The starting design was a 115-residue nanobody directed against the ribosomal silencing factor RsfS from Planctomycetota.

Target sequence: MAKTKNTAHSTTAPGCKNAAQSPSAVGADSQALAVRFAKLAQERNAEDILVLDLRGVSPITNFFVIGTGTSSRQIAALADELQSLGKELDNKVWKSAGLGVGDWVVLDFVDVVVHLFNQDLRKHYDLELIWGEAPRIDWNG

Starting nanobody: EVQLVESGGGLVQAGESLRLSCAASGSLEDVNYIGWYRQPPGKQREGVAAILPLDLIIYAESVKGRFAISKANAKNTVYLQMNSLRPEDTAVYYCKVLKGRESYWGQGTQVTVSS

The two are predicted to dock like this:
């Protein structure tokens, strides 16, 4: 019955601040977060950085931030810095994958998901083909 | 090395459903990416659905709400449930996995949807 309100997903879970909220506020905040992550990746010399707007494409997140590193050490260091930046911005990483290997690291901040690839894997995946219609955000302005 | 074999394609009427299977010769537990792609007649291959790390699932806009990707690790099998099929879904469907630094493709299975 009346427990179908979605507030139970977000307001009752400790440490889960960005779940089901006012969509306009979350959308605006998450774009800024994605841009901050892209700029940090650039500062750490990641290559081929893209910010994809998934808000008309997929319900799983609002934005992907995609970058390419030249070594596992660079990717790991950048991943650590991205996690610290997210925490500083009150957007602590929720889940992560690939940190020990450093070939494809995924950091899930709920409304933004960061993908860090080494160069071989970046060429190997067709993420842009699946989301070829997703708008790209101009993050370098 | 991973070998992939798709099955479950066939001829169906618009509005019907099919479930495609992709059987892998090895474990899918350490796979970084699992995707379904399709090649419609006379067109380029396009992405349909994918399972990314952290079990993040994404769909092409044209199939969103109608198709569902899943995996059964115990069976080393990936599925694509296709509901409310349309003539535009007619294509050869392929599965793809990435394991380590290598990608592997199946041979494809034909899906034909008539009106």

Numbering is sequential along each chain rather than by an antibody scheme, and residues belong to the nanobody unless assigned to the target. All structures and outcomes here are computational predictions, untested by experiment.

CDR2 lay across the target's strands, including Phe64, Val106 and Val113, and reached helical target Trp131. CDR1 touched target Trp104 and Tyr125, while CDR3 met target His124 and Tyr125 and formed salt bridges to target Asp103 and Asp120. Each mutant was compared with the parent sequence, the best design up to that point, which changed only where stated.

## Mutant 1

Leu54 to Phe, Leu98 to Val and Ser103 to Met were combined. Leu54 had touched target residues 95–97 and Val106, Leu98 target Leu121, His124 and Tyr125, and Ser103 had hydrogen-bonded to target His124. Predicted affinity was about level with the parent sequence. Phe54 added target Asp108, but Val98 kept only target Tyr125 and the hydrogen bond vanished, so gains and losses may have cancelled.

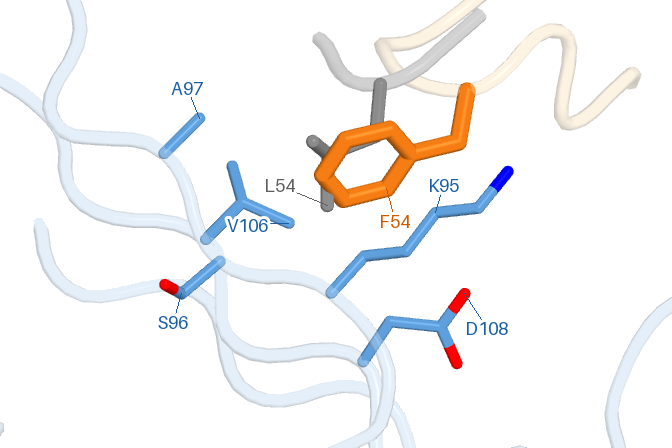
Leu54 to Phe beside target Lys95, Val106 and Asp108, with the old side chain gray, the new one orange and target residues blue. Throughout, dashed lines are the polar contacts of just the one model drawn; a bond that most other predictions lack is treated as absent in the text.

## Mutant 2

Asn32 to Trp, Leu54 to Tyr and Ile58 to Phe replaced residues resting on target Trp104, Val106 and Trp131, respectively. The model indicated a weaker interface. No reliable binding mode emerged, perhaps because three aromatic rings were too bulky together.

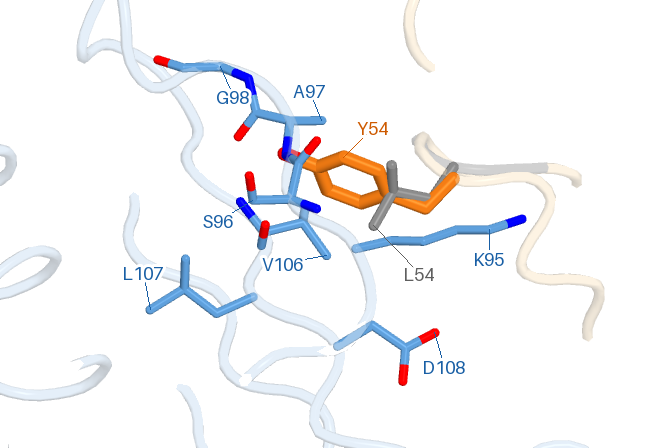
Leu54 to Tyr, overlaid on the parent's pose, near target Lys95, Ala97 and Val106.

## Mutant 3

The substitutions were Asn32 to Asp, Pro53 to Lys and Leu98 to Met. Asn32 and Pro53 had shared target Trp104, and Leu98 had lain against target Leu121, His124 and Tyr125. The model estimated a large boost in binding, and this mutant became the parent sequence. Asp32 hydrogen-bonded to target Tyr125, Lys53 reached target Ala97 and bonded to the target Trp104 backbone, and Met98 retained target His124 and Tyr125. The new bonds plausibly helped, although no substitution was isolated.

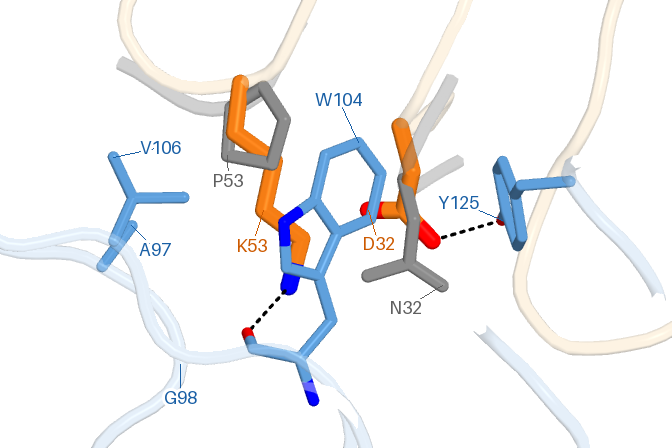
Pro53 to Lys and Asn32 to Asp with target Ala97, Trp104 and Tyr125.

## Mutant 4

Asp32 to Val, Tyr33 to Ile and Arg101 to Trp came together. Asp32 had hydrogen-bonded to target Tyr125, Tyr33 had touched target Tyr125 and Leu127, and Arg101 had paired with target Asp120. The target was predicted to be bound less well than by the parent sequence. All three new residues made contact, but packing apparently did not compensate for the lost hydrogen bonds and salt bridge.

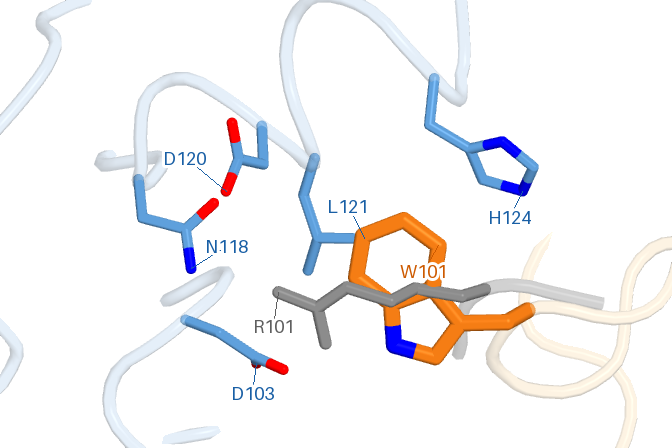
Arg101 to Trp near target Asp103, Asp120, Leu121 and His124.

## Mutant 5

Leu56 to Ile and Ile58 to Val altered residues contacting target Ile60 and Val113, and target Phe64 and Trp131, respectively. Predicted affinity remained near parity. Ile56 exchanged target Ile60 for Phe64 and Val58 kept both partners, consistent with a conservative hydrophobic swap.

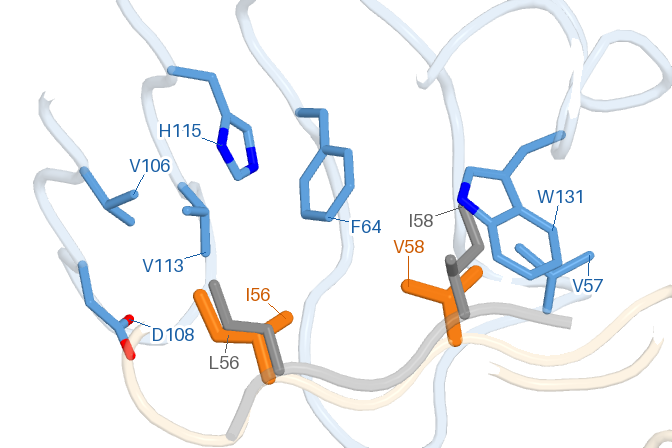
Leu56 to Ile and Ile58 to Val with target Phe64, Val113 and Trp131.

## Mutant 6

Leu52 to Asp was paired with Leu56 to Met. Leu52 had rested on target Phe64 and Leu127, and Leu56 on target Ile60 and Val113. The modelled interface was much weaker, and the nanobody could not be placed with confidence. Burying a carboxylate against nonpolar residues was a likely cost, though Met56 may have contributed.

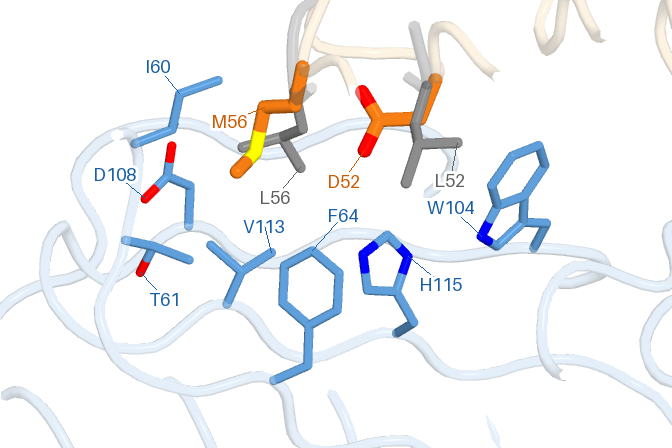
Leu56 to Met and Leu52 to Asp near target Phe64, Trp104 and Val113.

## Mutant 7

Gly100 to Ser changed a CDR3 residue whose backbone had hydrogen-bonded to target Tyr125. The model estimated improved binding, and Ser100 was carried forward. Serine made no stable target contact, but Tyr33 and framework Tyr37 gained hydrogen bonds to the backbone of target Tyr125 and Asp126, respectively, while Lys53 lost its own. The benefit was probably indirect, perhaps through restricting the loop's flexibility.

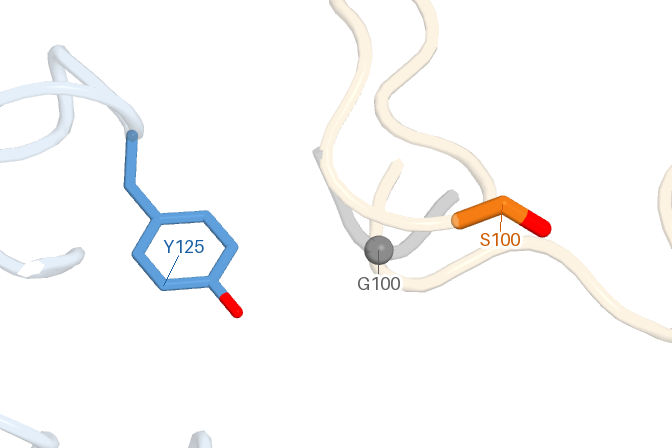
Gly100 to Ser near target Tyr125.

## Mutant 8

Ile57 to His, Tyr59 to Asp and Met98 to Asn were combined. Ile57 and Tyr59 had only grazed the target, whereas Met98 had lain against target His124 and Tyr125. Predicted binding was far poorer than for the parent sequence. Asn98 scarcely reached target His124, and the Tyr33 and Tyr37 hydrogen bonds disappeared. A short polar residue may have suited these rings poorly, but its effect was not isolated.

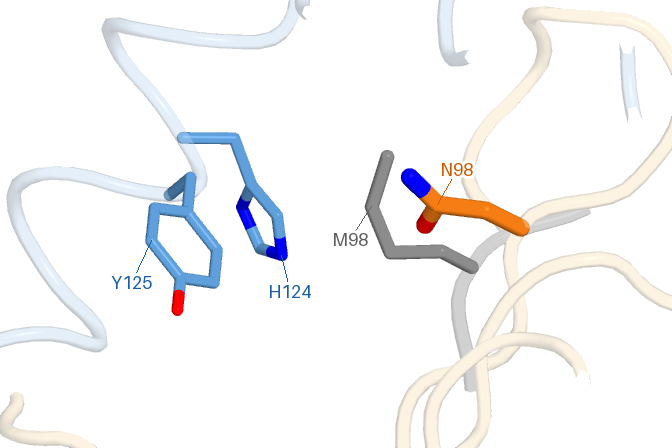
Met98 to Asn beside target His124 and Tyr125.

## Mutant 9

Ile57 to Asn and Ser103 to Asp changed peripheral residues, the first near target Ser58 and Ile60 and the second near target His124. Predicted affinity fell sharply. Both positions stayed marginal, so their own contacts did not explain the result, although the Tyr33 and Tyr37 hydrogen bonds were again lost.

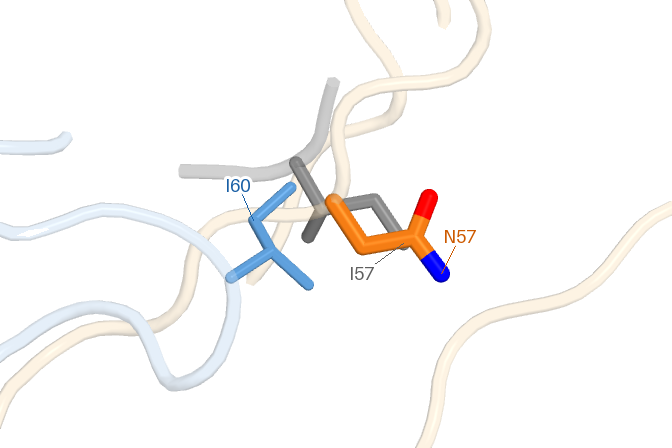
Ile57 to Asn near target Ile60.

## Mutant 10

The substitutions were Tyr33 to Leu, Lys53 to Val and Leu54 to Tyr. Tyr33 had engaged target Trp104, Tyr125 and Leu127, while Lys53 and Leu54 had shared target Ala97 and Val106. The model indicated a greatly weakened interface and gave no dependable pose. Disturbing CDR1 and CDR2 together may have removed too much support.

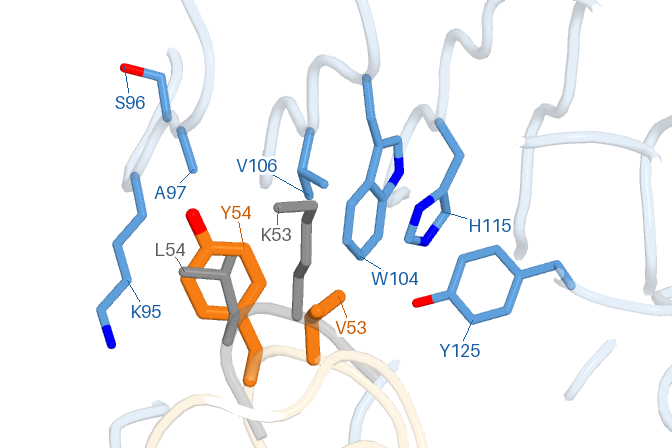
Leu54 to Tyr and Lys53 to Val near target Ala97, Trp104 and Val106.

## Mutant 11

Ile58 to Val alone shortened a side chain touching target Leu54, Phe64 and Trp131. Estimated binding was essentially unchanged. Val58 settled against target Ile130 instead, suggesting that this hydrophobic patch allowed more than one fit.

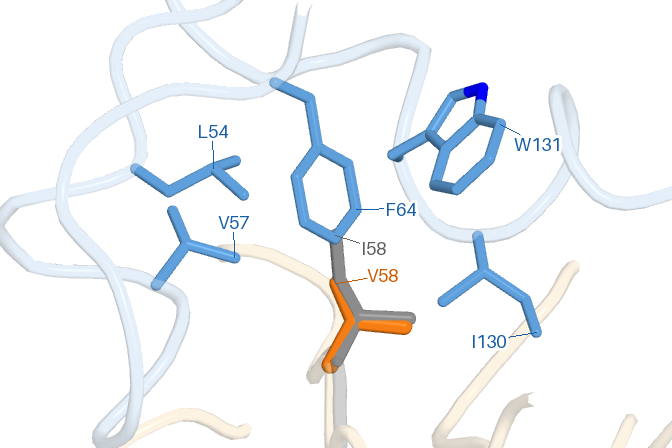
Ile58 to Val with target Phe64, Ile130 and Trp131.

## Mutant 12

Tyr33 to Leu alone replaced a ring that had contacted target Trp104, Tyr125 and Leu127 and hydrogen-bonded to the target Tyr125 backbone. The mutant was expected to bind less well than the parent sequence. Leu33 only brushed target Leu127 and Ile130, and Tyr37 lost its bond to target Asp126. Tyrosine's reach and hydroxyl both seemed useful here.

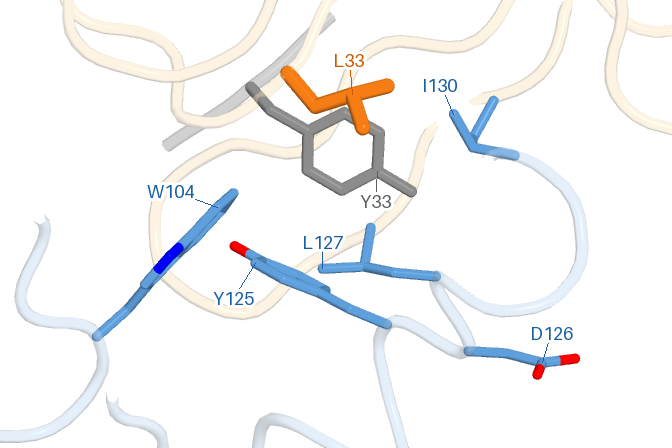
Tyr33 to Leu near target Trp104, Tyr125 and Leu127.

## Mutant 13

Asp32 to Asn, Lys53 to Pro and Met98 to Leu restored three starting residues. Asp32 had touched target Trp104, Lys53 target Ala97, Trp104 and Val106, and Met98 target His124 and Tyr125. The predicted loss of affinity was large. Pro53 fell short of target Ala97, Leu98 shifted to target Trp104 and Leu121, and the Tyr33 and Tyr37 hydrogen bonds were lost. This supported the value of mutant 3's substitutions as a group.

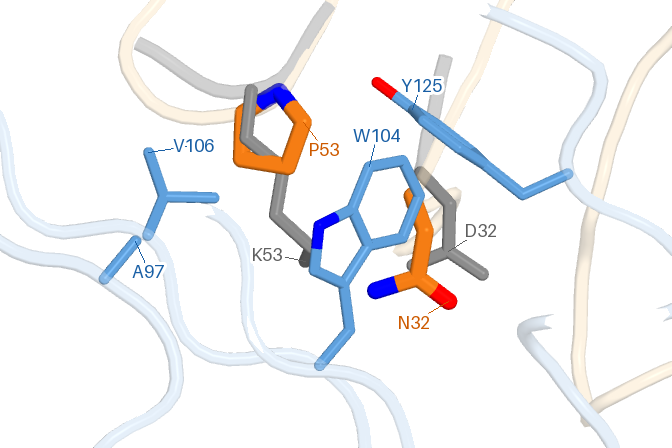
Lys53 to Pro and Asp32 to Asn with target Ala97, Trp104 and Tyr125.

## Mutant 14

Ala50 to Pro changed a residue in faint contact with target Ile130. The modelled interface was far weaker, with no trustworthy placement. Proline lacks a backbone NH and may have distorted the strand leading into the CDR2 loop.

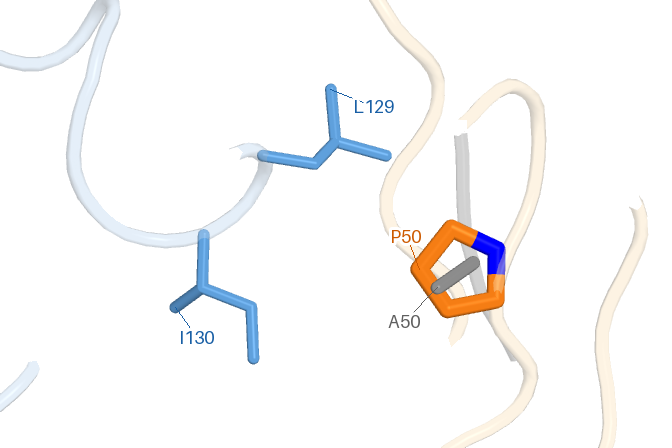
Ala50 to Pro near target Leu129 and Ile130.

## Mutant 15

Tyr59 to Phe removed the hydroxyl from another residue skimming target Ile130. The model estimated little change in binding. Phe59 stayed at the rim, near target Val57 and Ile130, so the hydroxyl appeared dispensable.

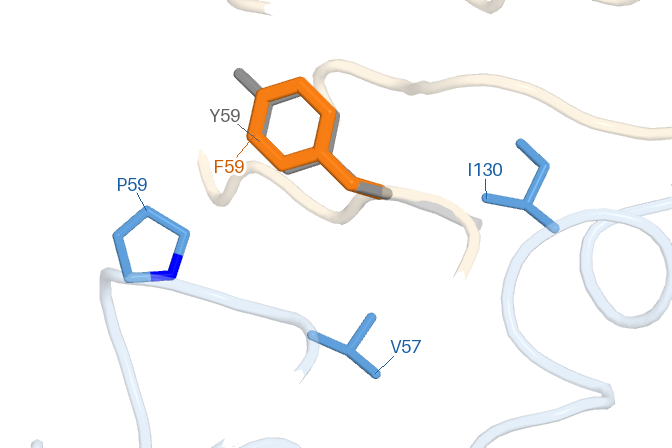
Tyr59 to Phe near target Val57, Pro59 and Ile130.

## Mutant 16

Leu54 to Gln, Lys96 to Tyr and Met98 to Gln were combined. Leu54 had covered target residues 95–97 and Val106, and Met98 target His124 and Tyr125. Lys96 had bonded to the target Tyr125 backbone and paired with target Asp126. Binding was predicted to be much poorer than for the parent sequence. The pose became uncertain, plausibly because a charge pair and two nonpolar side chains were removed at once.

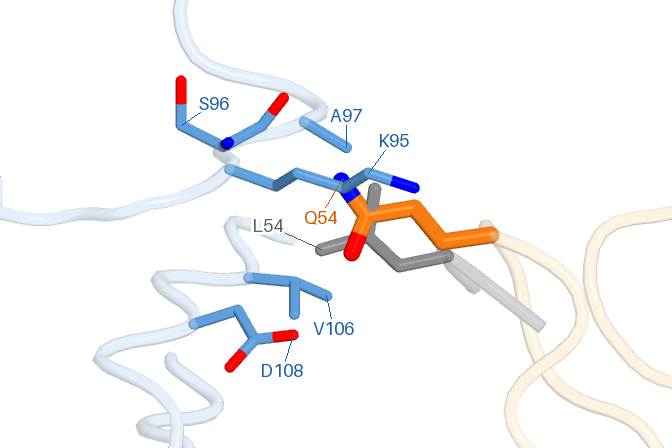
Leu54 to Gln near target Lys95, Ala97 and Val106.

## Mutant 17

Arg101 to Phe replaced a residue that had formed a salt bridge with target Asp103, touched target Leu121 and made a backbone hydrogen bond to target His124. Predicted affinity dropped steeply, and no convincing pose remained. Together with Trp101 in mutant 4, this suggested that the acidic patch preferred a positive charge to an aromatic ring.

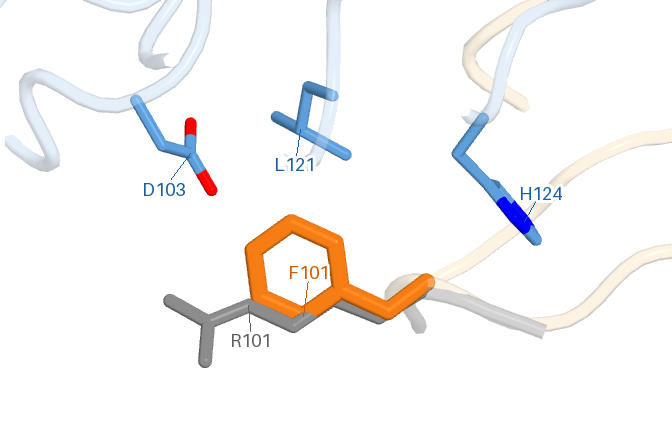
Arg101 to Phe near target Asp103, Leu121 and His124.

## Mutant 18

Leu56 to Ile and Ile58 to Val were revisited, now with Ser100 present. Leu56 had touched target Val113, and Ile58 target Leu54, Phe64 and Trp131. The model indicated a stronger interface, and both substitutions were retained. Ile56 added target Phe64 and Asp108, Val58 contacted target Phe64, Ile130 and Trp131, and framework Glu61 reached target Pro135. Since Val58 alone had been neutral, Ile56 or the pairing probably mattered, and the contrast with mutant 5 suggested a dependence on Ser100.

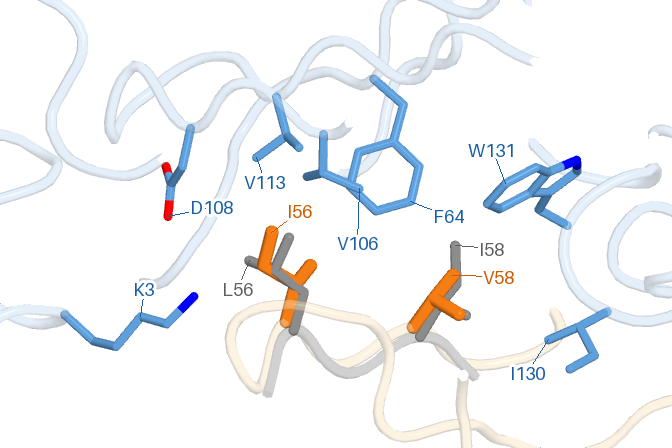
Leu56 to Ile and Ile58 to Val with target Phe64, Asp108, Val113 and Trp131.

## Final design

Mutant 18 was the best overall, with a confidently modelled interface and much better predicted binding than the starting design. It carried Asn32 to Asp, Pro53 to Lys, Leu56 to Ile, Ile58 to Val, Leu98 to Met and Gly100 to Ser.

Final nanobody: EVQLVESGGGLVQAGESLRLSCAASGSLEDVDYIGWYRQPPGKQREGVAAILKLDIIVYAESVKGRFAISKANAKNTVYLQMNSLRPEDTAVYYCKVMKSRESYWGQGTQVTVSS

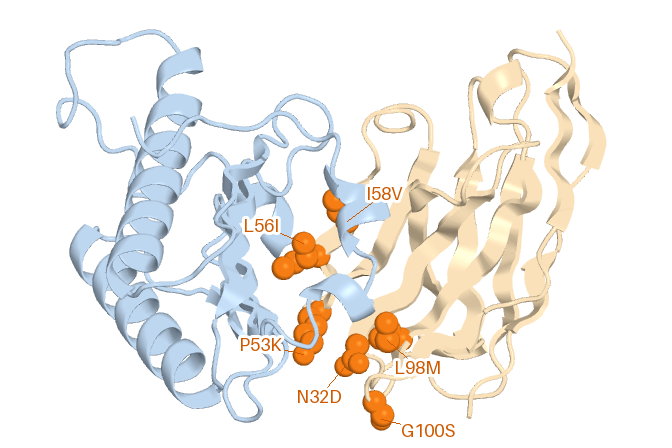
The final complex, with the target pale blue, the nanobody pale orange and side chains differing from the start as orange spheres.

The predictions favored aliphatic side chains at nanobody positions 52, 54, 56 and 58, covering target Phe64, Val106, Val113 and Trp131. Around target His124 to Asp126, they favored hydrogen-bonding tyrosines at 33 and 37 and a positive Lys96, with Arg101 answering nearby target Asp103. Asp32, the long Lys53 and the flexible, nonpolar Met98 were favored as a set around target Trp104 and Tyr125, and serine was preferred to glycine at 100.

The predictions argued against proline at 50, leucine at 33 and an aromatic at 101. On evidence from combined substitutions only, they also disfavored several added rings at once and charged or polar replacements at 52, 54, 57 and 98.